The target is a bacterial nitroreductase family deazaflavin-dependent oxidoreductase.

Target sequence: MFKTHAAVYEGSDGRIGAWFGLPTLLLTVVGRKSGKRYSTPLAYFEDGGSYVVVGSDGAARRDPQWWKNLTANPNGSIRVGRKQLDVRARLATGDERARLWELGKGVNPMWSKYQKRTKRELPVVVLTPKS

Starting minibinder sequence: SSAEAAAAIVDRYLAENPDVSPEARAAFAELKAQGDEATKDSYRSLFSLAFVPLSDSQEEVLDELLDIPDDD

The predicted pose of the binder on its target:
Amino acid sequence: MFKTHAAVYEGSDGRIGAWFGLPTLLLTVVGRKSGKRYSTPLAYFEDGGSYVVVGSDGAARRDPQWWKNLTANPNGSIRVGRKQLDVRARLATGDERARLWELGKGVNPMWSKYQKRTKRELPVVVLTPKS
Amino acid sequence: SSAEAAAAIVDRYLAENPDVSPEARAAFAELKAQGDEATKDSYRSLFSLAFVPLSDSQEEVLDELLDIPDDD
Repeated sequence: MFKTHAAVYEGSDGRIGAWFGLPTLLLTVVGRKSGKRYSTPLAYFEDGGSYVVVGSDGAARRDPQWWKNLTANPNGSIRVGRKQLDVRARLATGDERARLWELGKGVNPMWSKYQKRTKRELPVVVLTPKS
Repeated sequence: SSAEAAAAIVDRYLAENPDVSPEARAAFAELKAQGDEATKDSYRSLFSLAFVPLSDSQEEVLDELLDIPDDD
């Protein structure tokens, strides 16, 4: 019984929500005003060794704070599974965004629903591990 | 703080809904254990991940989480 609960946490590789079929990472960023660290669980998918996340924020009218913080300081970290990785963030644009958006529709169907509910273009953010 | 308001909304939902899975409860507990590093965005994001697709009542909770004023 205890082993079963611990196995759920470790079997998800620290990914909150993995048992719902959505791979999840924990993103930590530096607050642009406070300088403090803030952590947000996000659905993700992998592309070429990088981790891709979407700034949907439940179709909120404004971009999420974690993305605003990353535009001010693109250095962050992720916990994905049992790994802790330093990452550098960038916005996907043009053909890269279009490709990643199409891939993401197969990963988290809510991203398309959220995009339809807002006029802002949801940011597609690429988190690349630092070597 | 807005993070405390978000946690309170989630705690209320969990108390009112005993059928929420142990896995979802554990995920919220993990987020809460992050203390000051968790924000209202964190709770809102996790809520939307834990319940897919959201029921009508869960959509209402997500709206409550969206309505929390910023800390400044």

Nothing here is measured: structures and outcomes alike are computed predictions.

## Design 1: Ala26 and Ser45

After the binder mutations Ala26 to Trp and Ser45 to Arg, the predicted interface is plausibly far less stable. In the starting binder, Ala26 in helix 2 has no lasting contact with the target, while Ser45 in helix 3 hydrogen-bonds to the backbone of target Pro41. The mutant cannot be placed reliably on the target. Arginine may be too long for a site where serine reaches the backbone, but the tryptophan could also be responsible. The starting binder remains the parent sequence.

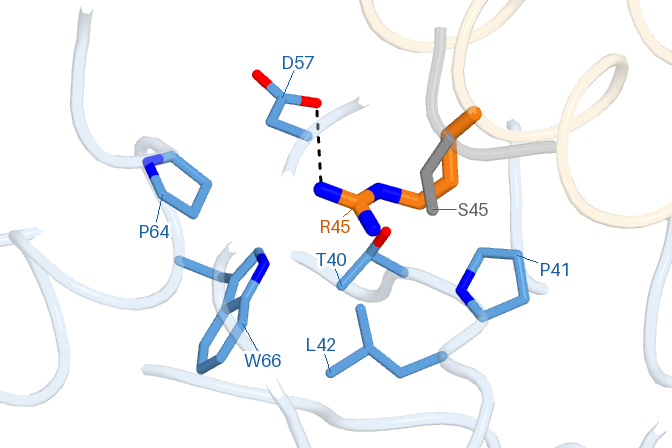
Ser45 to Arg, with the old side chain in gray, the new one in orange, and target residues including Pro41, Asp57 and Trp66 in blue. Each close-up shows one of several predicted models, with close polar atoms joined by dashes; some don't hold up in repeat predictions, and the text doesn't count them.

## Design 2: Leu66

With Leu66 to Glu in helix 4, the modelled association seems to improve. Leucine rests against target Ala60. Glutamate keeps that contact, forms a salt bridge with target Arg61 and hydrogen-bonds to the backbone of Arg61 and Arg62. A carboxylate probably suits this loop because it offers both positive charge and backbone amides. The binder also shifts: its Arg44 gains a bond to the backbone of target Asp57, while its Leu46 and Leu49 leave target Pro41. This design becomes the parent sequence.

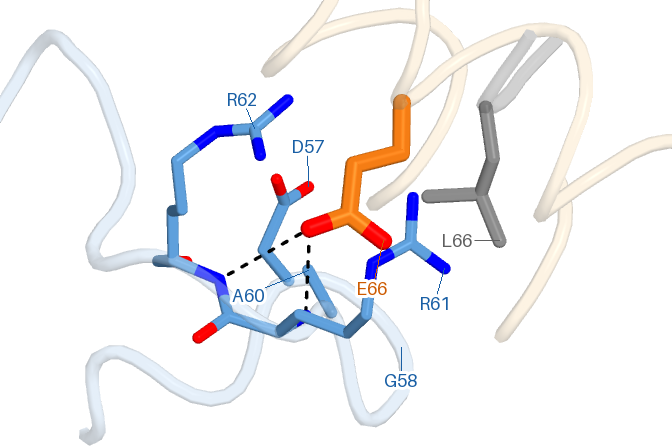
Leu66 to Glu, with target Ala60, Arg61 and Arg62.

## Design 3: Ser42

Ser42 to Met is worth a look, because it is predicted to impair binding severely. This helix 3 serine hydrogen-bonds to the backbone of target Ser39. Methionine instead lies along the target strand from Ser39 to Pro41, and the backbone-to-backbone bond between binder Glu37 and target Ser39 disappears. Nonpolar contact appears to be a poor substitute for this close polar fit, and the mutation is dropped.

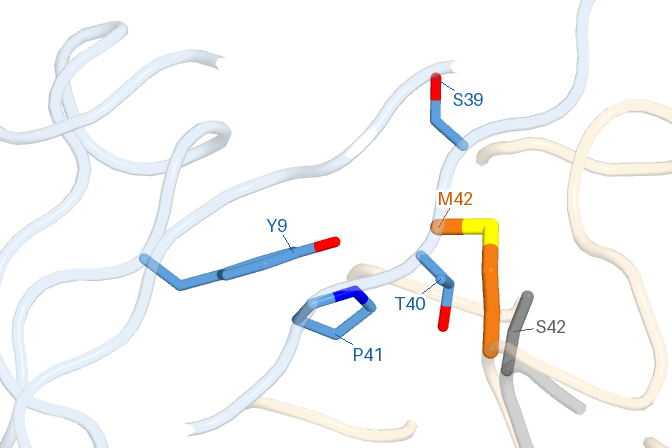
Ser42 to Met, with target Tyr9, Ser39, Thr40 and Pro41.

## Design 4: Ala24 and Ser42

After Ala24 to Tyr and Ser42 to Tyr, the binder is expected to lose affinity relative to the parent sequence. Ala24 in helix 2 sits against target Phe20, whereas its replacement only grazes target Trp19. Tyr42 covers target Leu26 and Ser39 to Pro41 but gives up the serine's hydrogen bond. Either exchange could account for the loss, and neither is kept.

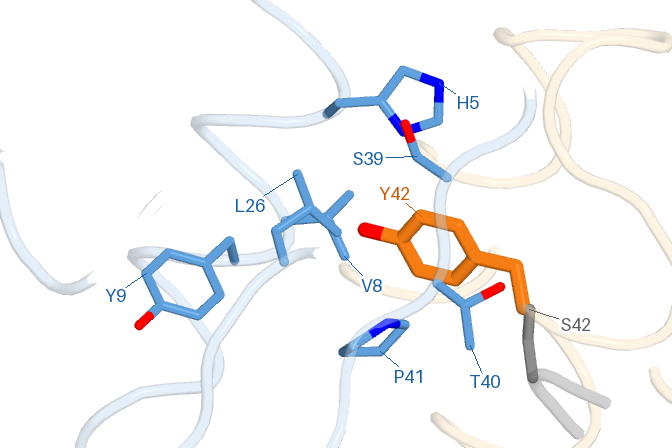
Ser42 to Tyr, with target Leu26, Ser39, Thr40 and Pro41.

## Design 5: Asp36 and Lys40

Relative to the parent sequence, Asp36 to Glu and Lys40 to Val make the computed interaction neither stronger nor weaker. Either acid at loop position 36 merely brushes target Tyr38. Lys40 in helix 3 hardly reaches target Gln65, and valine makes no persistent contact. Both original residues seem peripheral, leaving little to lose. The parent sequence stands.

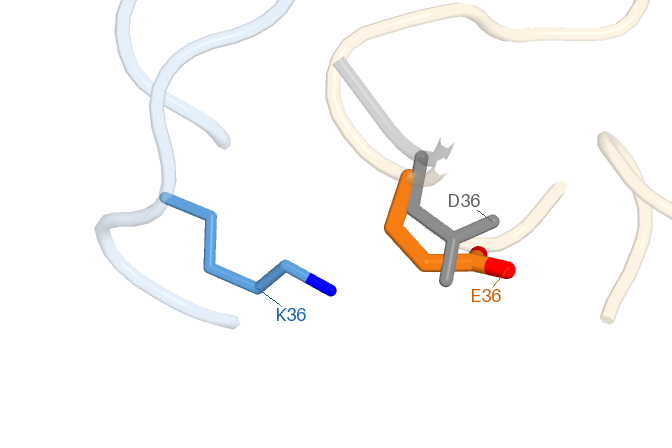
Asp36 to Glu, with target Lys36.

## Design 6: Gln34 and Lys40

The modelled interface after Gln34 to Asn and Lys40 to Leu is plausibly much less stable. Position 34 in helix 2 trades a faint contact with target Ser39 for a hydrogen bond to target Thr4, while Leu40 loses touch with target Gln65. The binder moves, and its Glu37, Arg44 and Glu66 lose bonds to the target backbone. That displacement probably outweighs the new bond, although neither mutation can be singled out. Both are dropped.

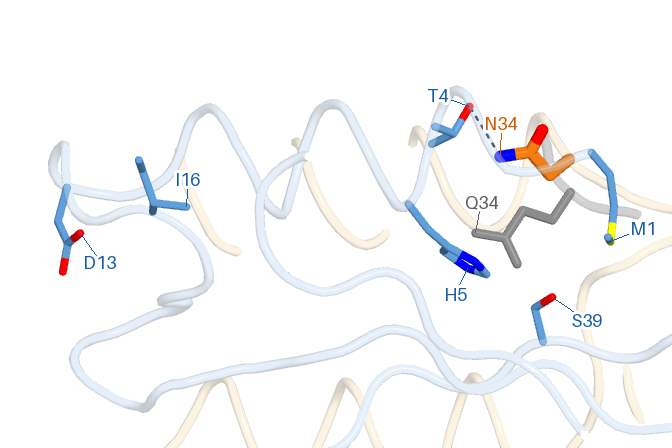
Gln34 to Asn, with target Thr4, His5 and Ser39.

## Design 7: Ala38, Thr39, Asp41 and Glu66

With Ala38 to Arg, Thr39 to Leu, Asp41 to Leu and Glu66 to Tyr, the predicted association seems to deteriorate sharply. The binder repositions, its loop residue Arg38 replacing Glu37 as the backbone partner of target Ser39, and its residue 39 moving from target Tyr38 to Ser39. In helix 3, Leu41 cannot reproduce the aspartate's hydrogen bonds to the backbone of target Gln65 and Trp66. Tyr66 bonds to the backbone of target Asp57 and Gly58 instead of Arg61 and Arg62. The cost cannot be apportioned among these mutations, and none is retained.

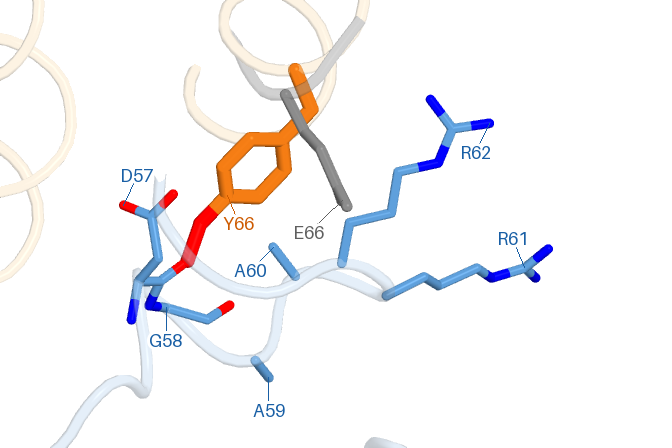
Glu66 to Tyr, with the target loop from Asp57 to Arg62.

## Design 8: Lys40 and Val52

Lys40 to Ser with Val52 to Pro deserves a look, because the pair improves predicted binding. Serine hydrogen-bonds to target Gln65, which lysine only skimmed. Proline, in the loop after helix 3, leans on target Met110 as valine did. The gain may come from the new bond, a stiffer loop or both. Both mutations enter the parent sequence.

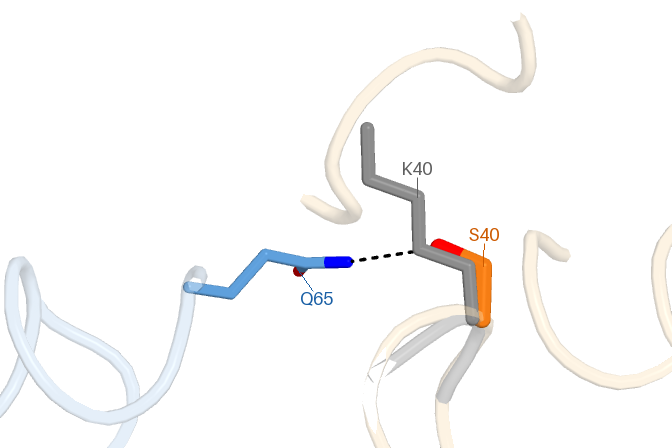
Lys40 to Ser, with target Gln65.

## Design 9: Ala38 and Ile68

After Ala38 to Leu and Ile68 to Tyr, the binder is expected to roughly match the parent sequence in affinity. Leucine, like alanine, only brushes target Tyr38 and Ser39. In the binder's tail, Ile68 bonds through its backbone to target Arg62, whereas tyrosine makes only glancing contact. Gains elsewhere, such as binder Leu31 against target Pro41, may compensate. Neither mutation is carried forward.

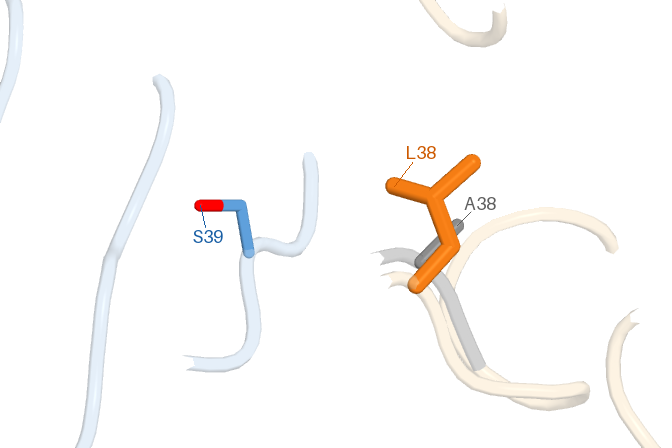
Ala38 to Leu, with target Ser39.

## Design 10: Ser42 and Leu54

Relative to the parent sequence, Ser42 to Asn and Leu54 to Gln make the predicted interaction much weaker. Asparagine preserves the hydrogen bond to the backbone of target Ser39, yet binder Glu37 loses its backbone pairing with that residue. Loop position 54 stays at the fringe, near target Lys113. Hydrogen bonding at position 42 may therefore be insufficient without serine's geometry, though Gln54 could share the blame. Both mutations are discarded.

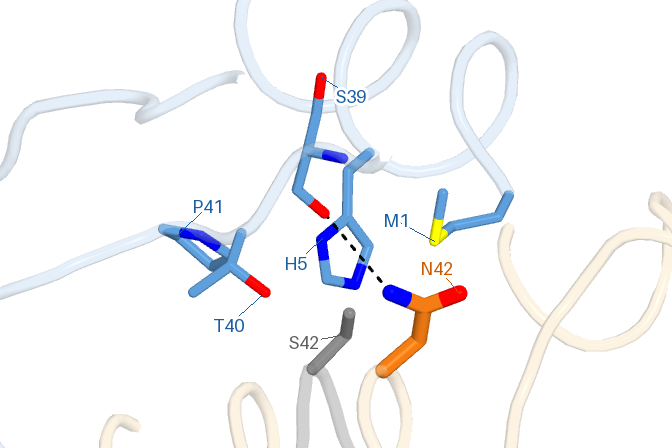
Ser42 to Asn, with target Ser39, Thr40 and Pro41.

## Design 11: Glu59

The computed interface after Glu59 to Ser is plausibly as stable as before. This helix 4 glutamate forms salt bridges with target Lys113 and Arg117, while serine scarcely reaches Arg117. These ion pairs apparently add little, as is common where water competes for the charges. The parent sequence keeps Glu59.

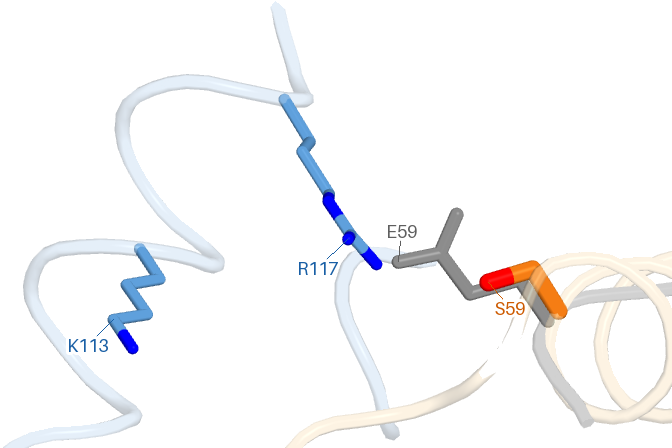
Glu59 to Ser, with target Lys113 and Arg117.

## Design 12: Glu30

With Glu30 to Asp in helix 2, the modelled association seems to deteriorate. Glutamate lies against target Arg15 and Ile16 and forms a salt bridge with the arginine. Aspartate, a methylene shorter, loses these contacts and only grazes target Val8. Since the charge is unchanged, shorter reach or lower helix propensity is the likely cause. The mutation is dropped.

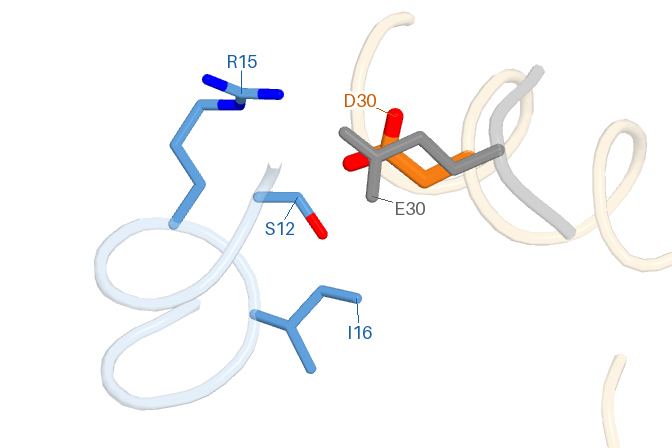
Glu30 to Asp, with target Ser12, Arg15 and Ile16.

## Design 13: Asp36 and Ser40

Asp36 to Glu with Ser40 to Gly merits attention, because the pair impairs predicted binding. Position 36 remains marginal beside target Tyr38, but glycine loses the hydrogen bond to target Gln65 and may loosen helix 3. Binder Glu30 also slips off target Arg15 and Ile16. Glu36 is tolerated in design 5, making glycine the likelier cause, though it is not tested alone. The parent sequence is unchanged.

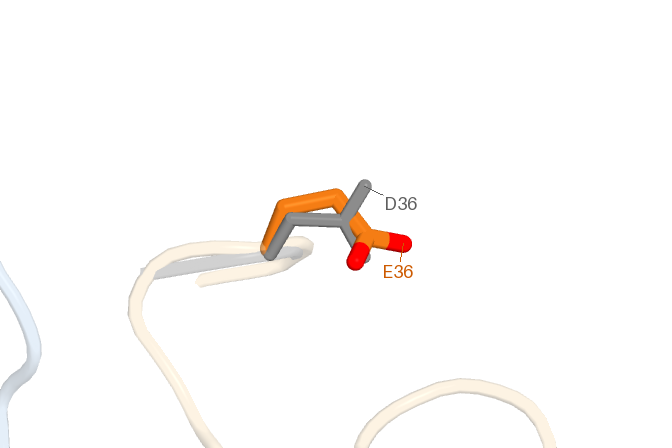
Asp36 to Glu, with no target residue near enough to be drawn.

## Design 14: Ile68

After Ile68 to Arg, the binder is expected to show a large loss in affinity relative to the parent sequence. Isoleucine's backbone bonds to target Arg62, but the mutant yields no dependable arrangement from which to read contacts. Because tyrosine is tolerated here in design 9, repulsion from the target's arginines is a more plausible explanation than bulk. Ile68 stays.

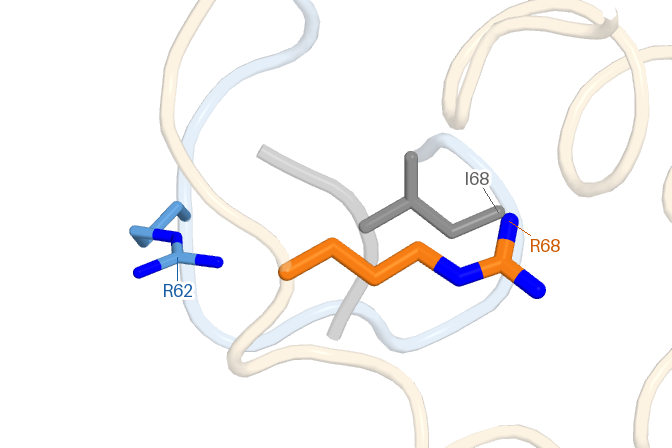
Ile68 to Arg, with target Arg62.

## Design 15: Ile9, Glu30, Gln34 and Glu60

Relative to the parent sequence, Ile9 to Val, Glu30 to Gln, Gln34 to Leu and Glu60 to Arg make the predicted interaction stronger. Positions 9 in helix 1 and 60 in helix 4 have no lasting target contact before or after. Gln30 gives up the salt bridge with target Arg15 and settles against target Val8, while Leu34, like the glutamine before it, only skims target Ser39. Nearby, binder Leu31 meets target Pro41, and binder Glu37 gains a salt bridge with target Arg37. The benefit may thus be indirect, and no single mutation can claim it. All four join the parent sequence.

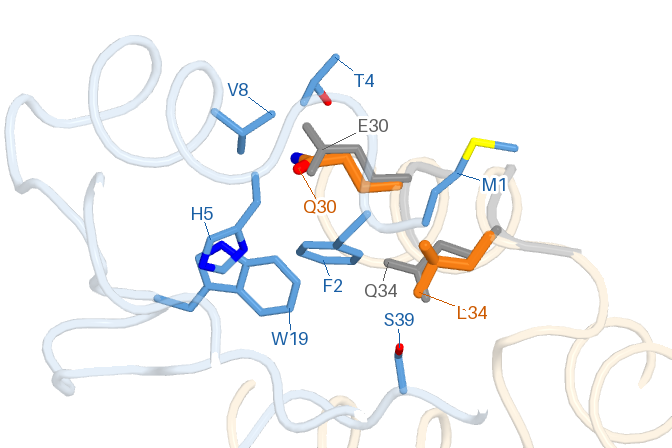
Glu30 to Gln and Gln34 to Leu, with target His5, Val8, Trp19 and Ser39.

## Design 16: Ala24 and Glu66

The modelled interface after Ala24 to Glu and Glu66 to Phe is plausibly about as stable as before. Position 24 loses its contact with target Phe20. Phe66 forfeits the glutamate's salt bridge and side-chain hydrogen bonds, but lies against target Asp57, Arg61 and Arg62 and keeps its own backbone bond to Arg62. Aromatic packing may substitute for charge here, although the accompanying mutation clouds the comparison. Neither is adopted.

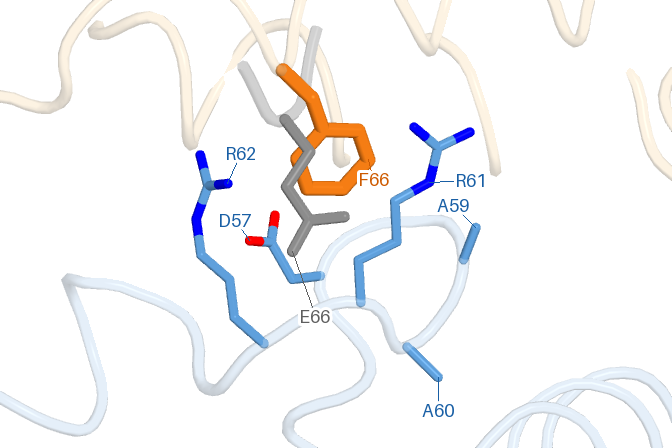
Glu66 to Phe, with target Asp57, Ala60, Arg61 and Arg62.

## The resulting binder

Design 15 is the best overall and is predicted to bind far better than the starting binder. It carries Ile9 to Val, Glu30 to Gln, Gln34 to Leu, Lys40 to Ser, Val52 to Pro, Glu60 to Arg and Leu66 to Glu.

Final sequence: SSAEAAAAVVDRYLAENPDVSPEARAAFAQLKALGDEATSDSYRSLFSLAFPPLSDSQERVLDELEDIPDDD

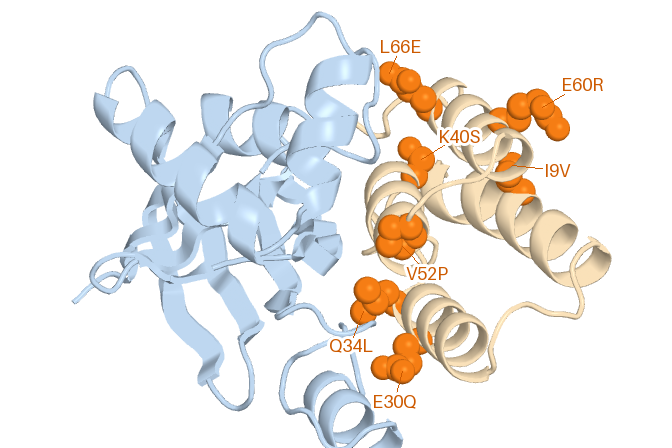
The final complex, with the target in pale blue, the binder in pale orange, and side chains that differ from the start as orange spheres.

## What the target asks of a binder

The predictions favor small polar side chains where helix 3 meets the target: Ser42 and Ser45 at the backbone of target Ser39 and Pro41, and Ser40 at target Gln65. Binder Asp41 and Arg44 add bonds to target Gln65 and Asp57, respectively. The backbone pairing of binder Glu37 with target Ser39 appears especially worth preserving, since its loss repeatedly accompanies large predicted declines.

Nonpolar residues serve elsewhere. Binder Ala24, Ala27, Leu46, Leu49 and Ala50 gather around target Trp19 and Phe20, Leu31 meets target Pro41, and Pro52 meets target Met110. At binder position 30, the longer glutamate or glutamine is favored over aspartate.

At position 66, the predictions favor a side chain that engages target Arg61 and Arg62, with glutamate best supported and phenylalanine a possible alternative. Binder Asp67 and Asp70 complement the same basic region, whereas the salt bridges of Glu59 appear dispensable. The predictions argue most directly against replacing Ser42, shortening residue 30 to aspartate and placing arginine at 68, and more tentatively against arginine at 45 and glycine at 40.